# Editing a minibinder against a Rickettsia typhi reductase

The target is the FAD-binding PCMH-type domain of UDP-N-acetylenolpyruvoylglucosamine reductase from Rickettsia typhi.

Target sequence: KVGGNAEIFFKPFDSADLKSFLIQNNKKLPITTFGSGSNIIIRDGGIEGVVIKLGKNFNNIEFLDNHLIVGSSCLNYNLAKFCQANAISGFEFLVGIPGTIGGGVVMNAGAYGSAFQDIIVQIEALDFLGNFLTFTNKEIGFKYRGNNLPKDLILLKAIFKANKG

Starting binder sequence: SVAEDQALTKQFIKDVKLYAEGDPSLFVRQTEKGIEYAKILLEIMENIGHKPIARYARNLVKALKKLLKEARAELAAWIAAGGKPN

Predicted starting complex, target first:
């Protein structure tokens, strides 16, 4: 059956709030994650549980000692502009990629001969049971428009290697 | 806010009706599923102390129980007119 979707939205305040929900939920409600408007999810319809939406508290950009620590809901464009303003090279291709950092990681998004696999050091995530997990570039298993990450993860942050220059 | 909760509830009900359009048995089943899921959400959010979402979930349960009466009346009318439930 095809038709509309009926969704219950949860917008956690921070990762601790999200972890608390995941632990208490313990897979009772099915979970779907929702990206920016450019990451539209198409499903069979009906009631499909809880859609988790990561808001502004998951879009921070920090530059510390040659690393960028970026929330998964940060727009690719915003990271590109941050890097331009701070003379950080290697991130220019992001201006050509709509959507969020999280979406870019999942899709190994690329433009102009570069892709997320070229700049990612690691990611931080929660699984649907509330366990914090990290995955290095190698463990992500990037491939063309994809990855080898376990299913049922909620990406929180991406860490990039970045040098001023 | 209460206004945002009401808008979300209205949209949820609209989406259930759209999905179940033309199928009164499905309308009842989906409304029952929505009540089940809203009750689980309410319990979780009360346990972790998330008052705004608990308020939303509680009001959603109330609205869906009201909708279920409508859904059951539609099913009964459809059966009376010769409809065959799945």
């Amino acid at each position: 059956k095809v038709g509309g979707n009926a969704e219950i939205f949860f917008k956690p305040f921070d990762s601790a709030d999200l972890k608390s929900f995941l632990i208490q939920n313990n897979k009772k409600l099915p979970i779907t994650t929702f990206g920016s408007g450019s990451n539209i999810i198409i499903r069979d319809g009906g009631i499909e549980g809880v859609v988790i939406k990561l808001g502004k508290n998951f879009n921070n950009i920090e530059f510390l000692d040659n690393h960028l620590i970026v929330g998964s809901s940060c727009l690719n464009y915003n990271l590109a502009k941050f890097c331009q303003a701070n003379a950080i090279s290697g991130f220019e291709f992001l201006v050509g990629i709509p959507g969020t950092i999280g979406g870019g990681v999942v899709m190994n998004a690329g433009a102009y001969g570069s892709a997320f696999q070229d700049i990612i050091v690691q990611i931080e995530a929660l699984d649907f049971l509330g366990n914090f997990l990290t995955f290095t570039n190698k463990e992500i298993g990037f491939k063309y428009r994809g990855n080898n990450l376990p299913k049922d993860l909620i990406l929180l942050k991406a860490i990039f290697k970045a040098n001023k220059g | 806010s209460v206004a945002e909760d009401q808008a979300l509830t209205k949209q949820f009900i609209k989406d259930v009706k759209l999905y179940a359009e033309g199928d009164p048995s499905l309308f009842v089943r989906q409304t029952e599923k929505g009540i089940e899921y809203a009750k689980i959400l309410l319990e979780i959010m009360e346990n972790i102390g998330h008052k705004p979402i608990a308020r939303y979930a509680r009001n959603l349960v109330k609205a869906l129980k009201k909708l279920l009466k409508e859904a059951r009346a539609e099913l009964a009318a459809w059966i009376a007119a010769g409809g065959k439930p799945n």

Every structure here, and every gain, loss or lack of change, is computed rather than measured.

## Candidate 1

Q: Is Q30→L with T31→V a predicted upgrade on the starting binder, the first template?

A: No, a large downgrade. On binder helix 2, Q30 hydrogen-bonds to the backbone of target I47, while T31 makes no lasting contact. The edited binder has no reliable placement on the target. Leucine's side chain cannot form that bond, a plausible cause, though the valine may also contribute. The template stays.

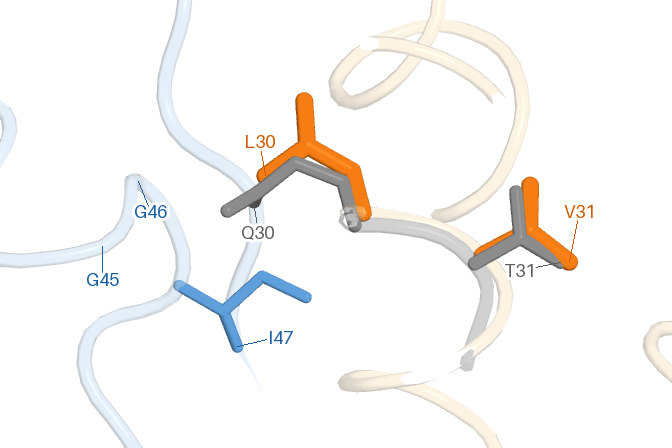
Q30→L and T31→V near target G45, G46 and I47, with old side chains gray, new ones orange and target residues blue. In every panel, a dashed line is a polar contact in that particular model; only those that persist from model to model count as bonds in the text.

## Candidate 2

Q: Are D15→N and E46→K together a gain-of-affinity change in the model?

A: Yes, predicted affinity improves slightly. On binder helix 1, N15 rests against target N5 and A6 as aspartate does, and adds a hydrogen bond to the N5 backbone. An amide can donate a hydrogen bond where a carboxylate cannot, which may explain the gain. Binder position 46, on helix 2, has no regular partner before or after. Both edits enter the template.

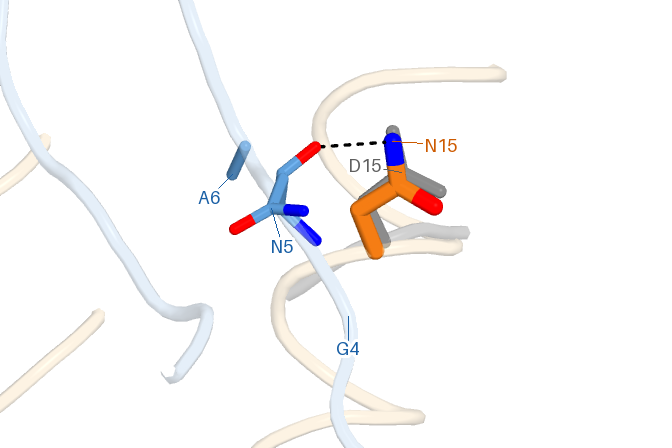
D15→N beside target G4, N5 and A6.

## Candidate 3

Q: Would you judge F12→L with L18→K a gain or a loss for predicted binding?

A: Seemingly a slight gain. Both edits lie on helix 1. The smaller L12 still meets target A6, E7 and I47, while K18 gives up leucine's contact with target G3 and G4. Elsewhere, binder L8, Y19 and Q30 gain packing against target F9, D44 and G46, respectively, although binder N47 loses its bond to target Q24. Neither edit can be credited alone, and both carry forward.

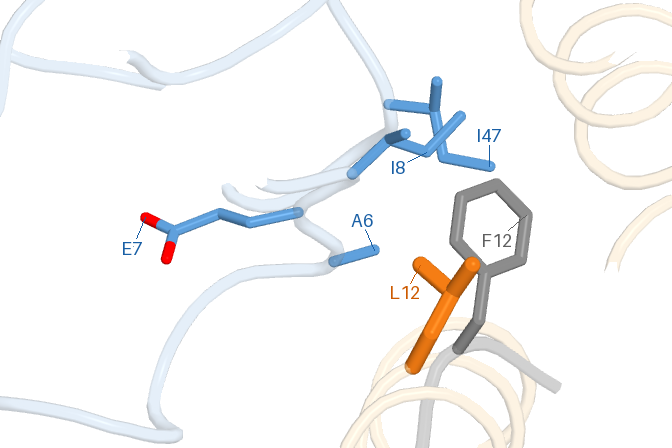
F12→L among target A6, E7, I8 and I47.

## Candidate 4

Q: Up, down, or flat: predicted binding after Q30→E and A76→K?

A: Down. Binder E30 keeps a hydrogen bond to the target I47 backbone but loses glutamine's packing against target G46 and I47. A charge may be harder to bury against this loop than a neutral amide. Binder position 76, on helix 3, holds no contact in either form. The template is unchanged.

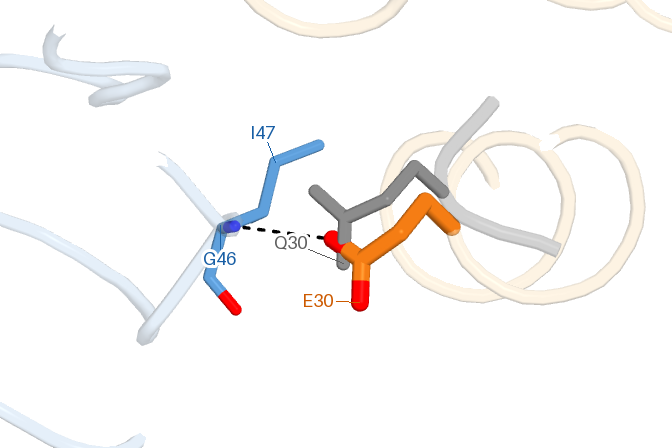
Q30→E next to target G46 and I47.

## Candidate 5

Q: Is L12→F with K18→E expected to be an upgrade?

A: No, a downgrade. Binder F12 touches the same target residues as leucine, A6, E7 and I47, and E18 reaches target G4. However, binder L8, Y19 and Q30 lose their packing on target F9, D44 and G46, which may outweigh the new contacts. Neither edit is kept.

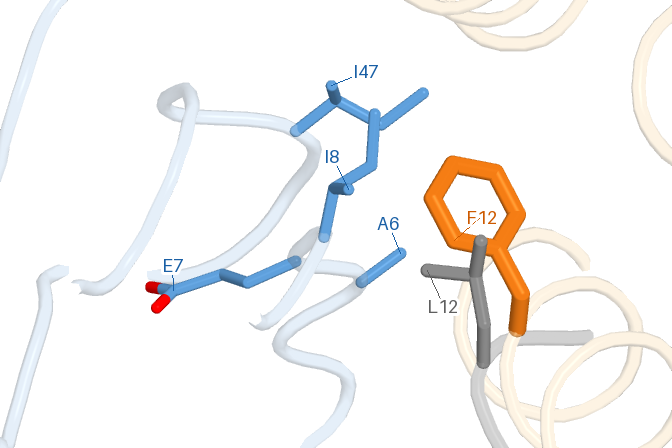
L12→F with target A6, E7, I8 and I47.

## Candidate 6

Q: Do N15→Q and I44→Q bring a computed gain of affinity?

A: No, predicted affinity is about the same. Yet the binder sits differently. Binder position 15 leaves target N5 and A6 to hydrogen-bond with target S114 and the backbones of F93 and Y112. On helix 2, position 44 trades packing against target F21, Q24 and N25 for a faint brush with P98 and G99. A similar outcome can thus hide a different interface. The template stays.

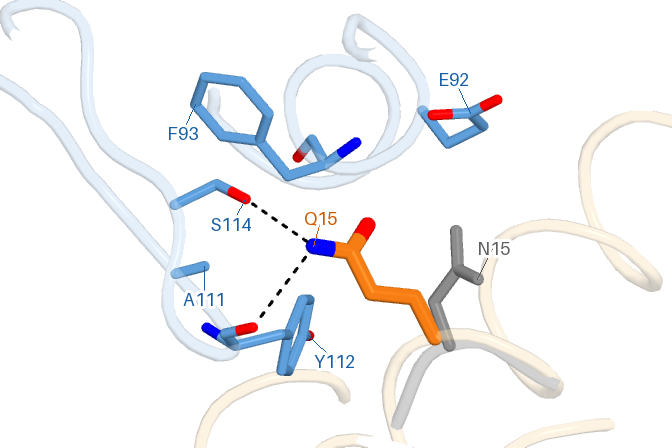
N15→Q near target E92, F93, A111, Y112 and S114, with the old binder overlaid on the new pose.

## Candidate 7

Q: In your view, is Q30→T with I48→N a gain or a loss for modelled binding?

A: Seemingly a loss. Binder T30 lacks glutamine's bond to the target I47 backbone and touches target D44 instead. Further along helix 2, N48 hydrogen-bonds to target S20 and Q24, replacing isoleucine's packing on S20, F21 and Q24. The binder shifts, and the new polar bonds apparently fail to repay what is lost. Both edits are dropped.

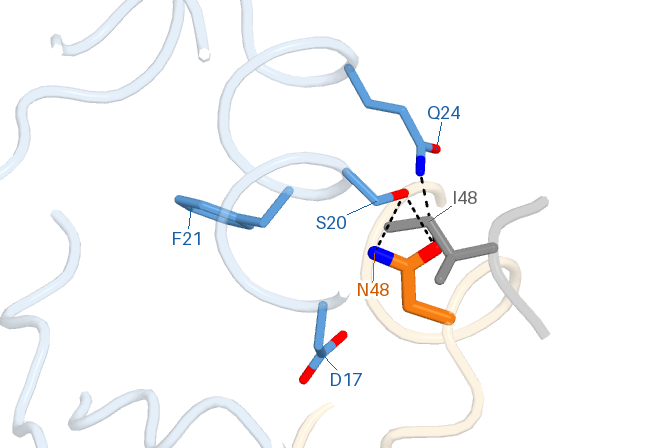
I48→N beside target D17, S20, F21 and Q24.

## Candidate 8

Q: Up, down, or flat: expected binding after Y19→R and Q30→I?

A: Far down. In the template, Y19 on helix 1 hydrogen-bonds to target D44 and lies along D44, G45 and G46, while binder Q30 holds the adjoining G46 and I47. The candidate yields no trustworthy complex, perhaps because both grips on one target loop change at once. The template stands.

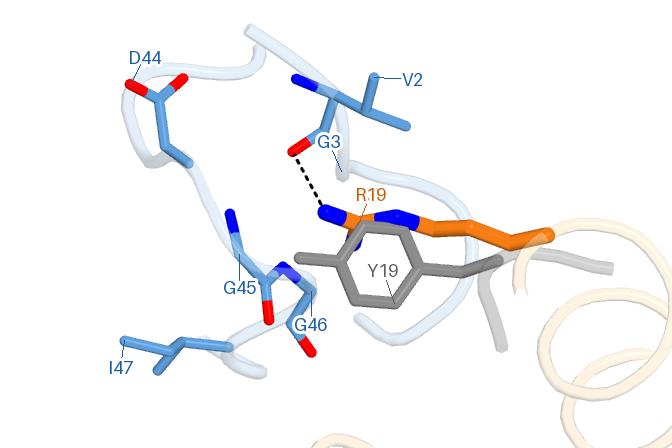
Y19→R with target V2, G3 and D44 through I47.

## Candidate 9

Q: Is L12→F with K17→R a predicted upgrade?

A: No, a downgrade. Binder F12 adds target I8 to leucine's partners, and position 17 on helix 1 has no settled contact either way. As in candidate 5, packing on target F9, D44 and G46 is lost. The repetition suggests that the larger ring alters how this template seats, although neither candidate isolates it. Neither edit is retained.

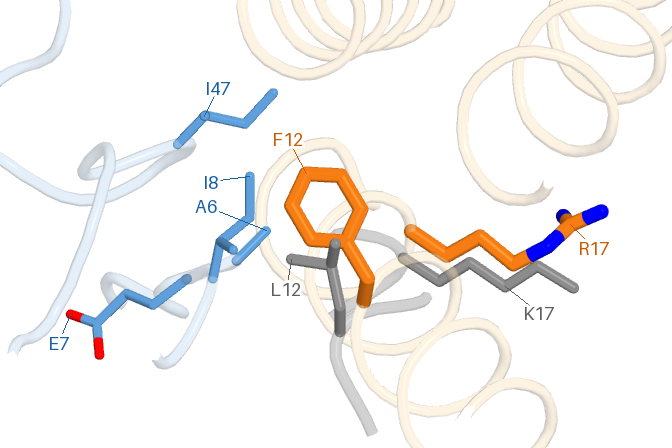
L12→F and K17→R, shown with target A6, E7, I8 and I47.

## Candidate 10

Q: Are Y19→K and Q30→I a gain-of-affinity pair in the model?

A: No, they greatly reduce predicted affinity. No dependable bound arrangement emerges, so new contacts cannot be read. Lysine lacks the flat ring that tyrosine offers target G45 and G46, and isoleucine's side chain cannot bond to the target I47 backbone. Either change could contribute. The template remains.

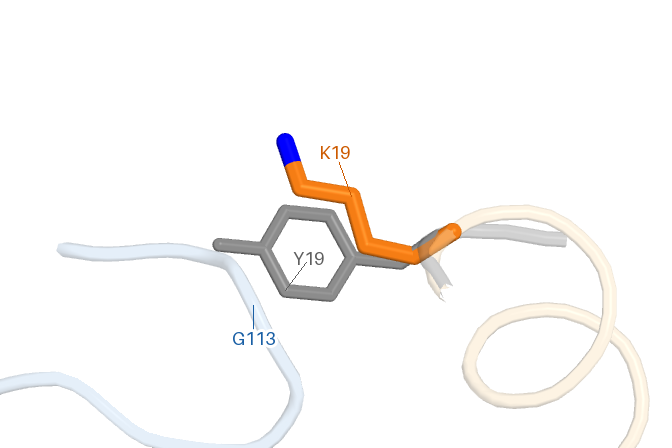
Y19→K near target G113, with the old binder overlaid on the new pose.

## Candidate 11

Q: Would you call L8→D with Y19→K a gain or a loss for predicted binding?

A: Seemingly a loss. On binder helix 1, L8 presses against target F9, whereas D8 only grazes F9 and A6. Binder K19 keeps target G45 but loses tyrosine's contacts with D44 and G46. Both edits put a charge where a largely nonpolar side chain packs, a likely cost. They are discarded.

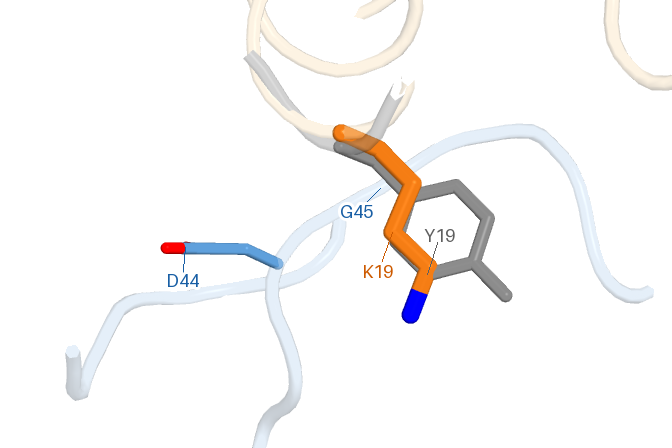
Y19→K by target D44 and G45, with the old binder overlaid on the new pose.

## Candidate 12

Q: Up, down, or flat: computed binding after N15→M and Q30→V?

A: Sharply down. The template's N15 and Q30 bond to the target backbone at N5 and I47, respectively. Their hydrophobic replacements lack the amide groups, which may be why the binder finds no convincing position. The template is kept.

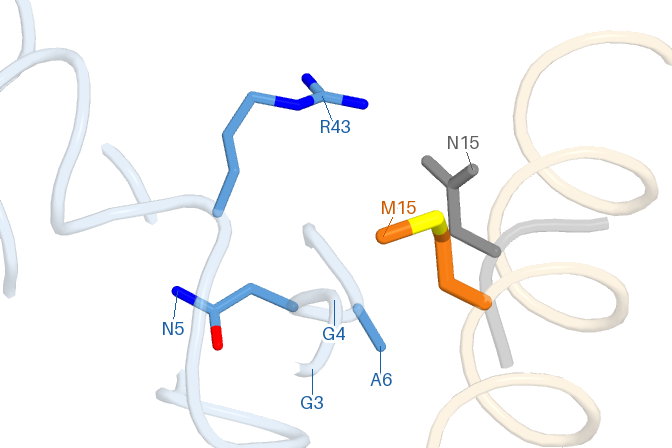
N15→M with target G3, G4, N5, A6 and R43.

## Candidate 13

Q: Is Y19→E with Y37→E an upgrade in the predictions?

A: No, a severe downgrade. On binder helix 2, Y37 spans target L29, P30, I47, E48 and G49, while binder Y19 covers target D44 through G46. With glutamates, the docking becomes uncertain. Losing the rings and adding negative charge near target D44 and E48 are both plausible causes. Neither edit carries forward.

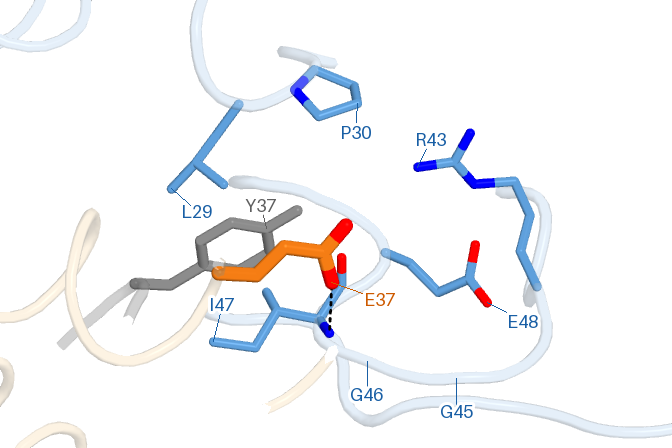
Y37→E among target L29, P30, R43 and G45 through E48.

## Candidate 14

Q: Do Y19→R and M45→L give a modelled gain of affinity?

A: No, they reduce predicted affinity. Binder R19 forms a salt bridge with target D44 and still touches G45, but loses G46 and approaches the positive charge of target K1. On helix 2, L45 keeps methionine's contact with target F10 but not F21. The salt bridge seems insufficient to offset the repulsion and thinner packing. The template stays.

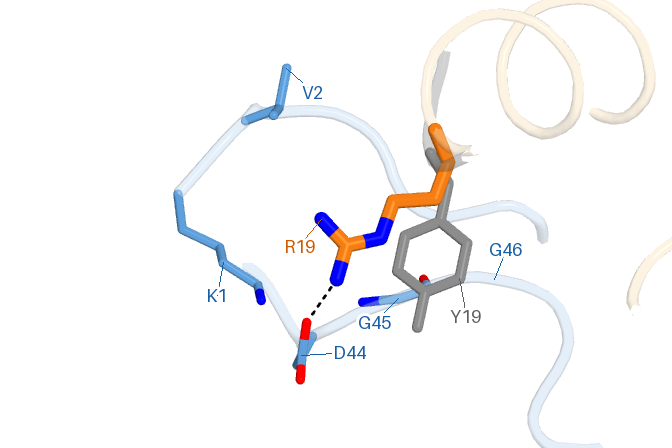
Y19→R near target K1, V2, D44, G45 and G46.

## Candidate 15

Q: Would you expect V16→I with Y19→R to be a gain or a loss for binding?

A: Seemingly a large predicted loss. On binder helix 1, V16 sits against target I47, but I16 merely skims target N5. Binder R19 turns to the backbone of target G3 and G4, and binder Q30 picks up target N5. Contacts drifting away from the target loop around G46 and I47 may explain the drop. Both edits are set aside.

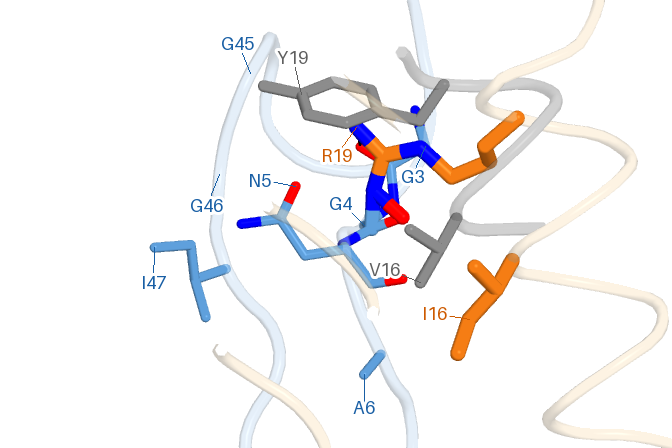
Y19→R and V16→I with target G3 through A6 and G45 through I47.

## Candidate 16

Q: Up, down, or flat: predicted binding after Y37→W and L41→M?

A: Far down. Binder Y37 packs broadly across target L29, P30 and I47 through G49, while its helix 2 neighbour L41 only lightly meets target I8, F21 and L29. The edited binder cannot be placed reliably. Tryptophan may be too bulky here, but there are no dependable contacts to confirm that. The template holds.

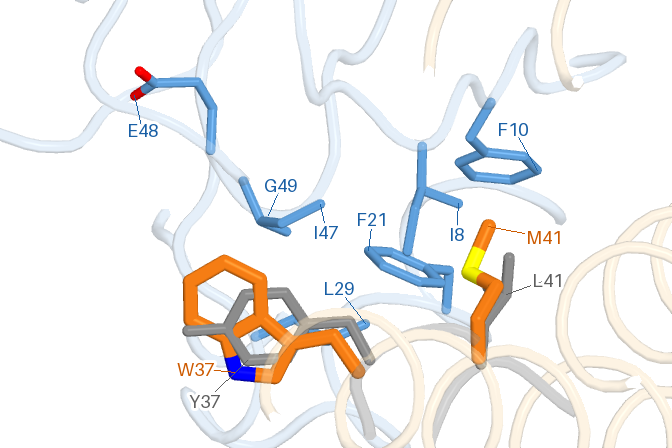
Y37→W and L41→M among target I8, F10, F21, L29 and I47 through G49.

## Candidate 17

Q: Is L12→R with N47→Y a computed upgrade?

A: No, a downgrade. Binder R12 abandons target A6, E7 and I47 for a salt bridge with target E48, close to the like-charged R43. On helix 2, Y47 packs against target Q24, which asparagine hardly reaches. The binder shifts and its N15, V16 and Q30 lose contacts, suggesting that position 12 is better left hydrophobic. The template is unchanged.

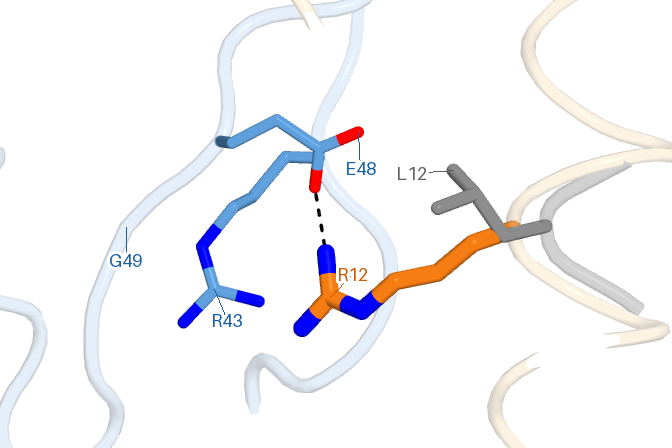
L12→R near target R43, E48 and G49, with the old binder overlaid on the new pose.

## Candidate 18

Q: Are L12→F and I53→G predicted to be a gain-of-affinity pair?

A: Yes, predicted affinity improves. Binder F12 keeps target A6, E7 and I47 and adds I8, while G53 on helix 3 gives up isoleucine's contact with target F10. Binder H50 now packs on F10 and bonds to the target K11 backbone, and binder N47 regains its bond to target Q24. Since L12→F accompanies losses in candidates 5 and 9, the difference may be that glycine makes room for H50, though I53→G is never tested alone. Both edits are kept.

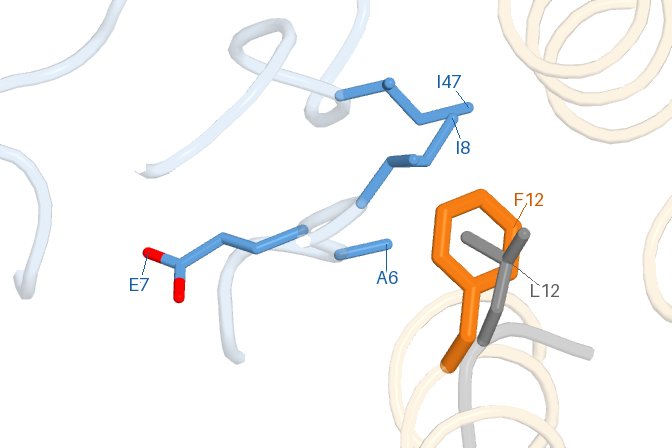
L12→F against target A6, E7, I8 and I47.

## What the predictions favor

Candidate 18 is the best design overall, predicted to be far better than the start and to form a well-defined interface. It carries D15→N, L18→K, E46→K and I53→G, with the original F12 restored.

Final binder sequence: SVAEDQALTKQFIKNVKKYAEGDPSLFVRQTEKGIEYAKILLEIMKNIGHKPGARYARNLVKALKKLLKEARAELAAWIAAGGKPN

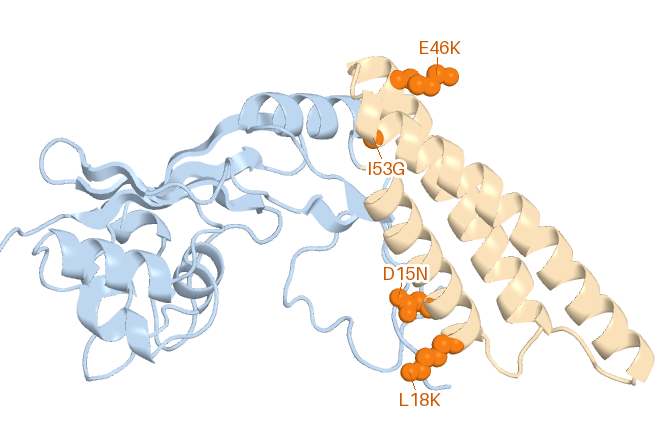
The whole final complex, with the target pale blue, the binder pale orange and side chains that differ from the start as orange spheres.

Because the edits come in pairs, preferences at single positions are inferences. Along the target's loops, the predictions favor neutral amides that bond to backbone: binder N15 at target N5, and binder Q30 at target G45 and I47, with binder K33 also bonding to I47. They favor tyrosine at binder positions 19 and 37, covering target G45 and G46 and the patch around L29, P30 and I47.

Elsewhere they favor hydrophobic packing: binder L8 on target F9, phenylalanine or leucine at position 12 depending on context, and binder I44, M45 and I48 around target F21. A minimal residue at binder position 53 may help H50 reach target F10 and K11.

The predictions argue against replacing binder Q30, especially with an aliphatic residue, putting charges at binder positions 8, 12, 19 or 37, and combining tryptophan at 37 with methionine at 41. They also disfavor trading established packing for a new salt bridge beside a like charge.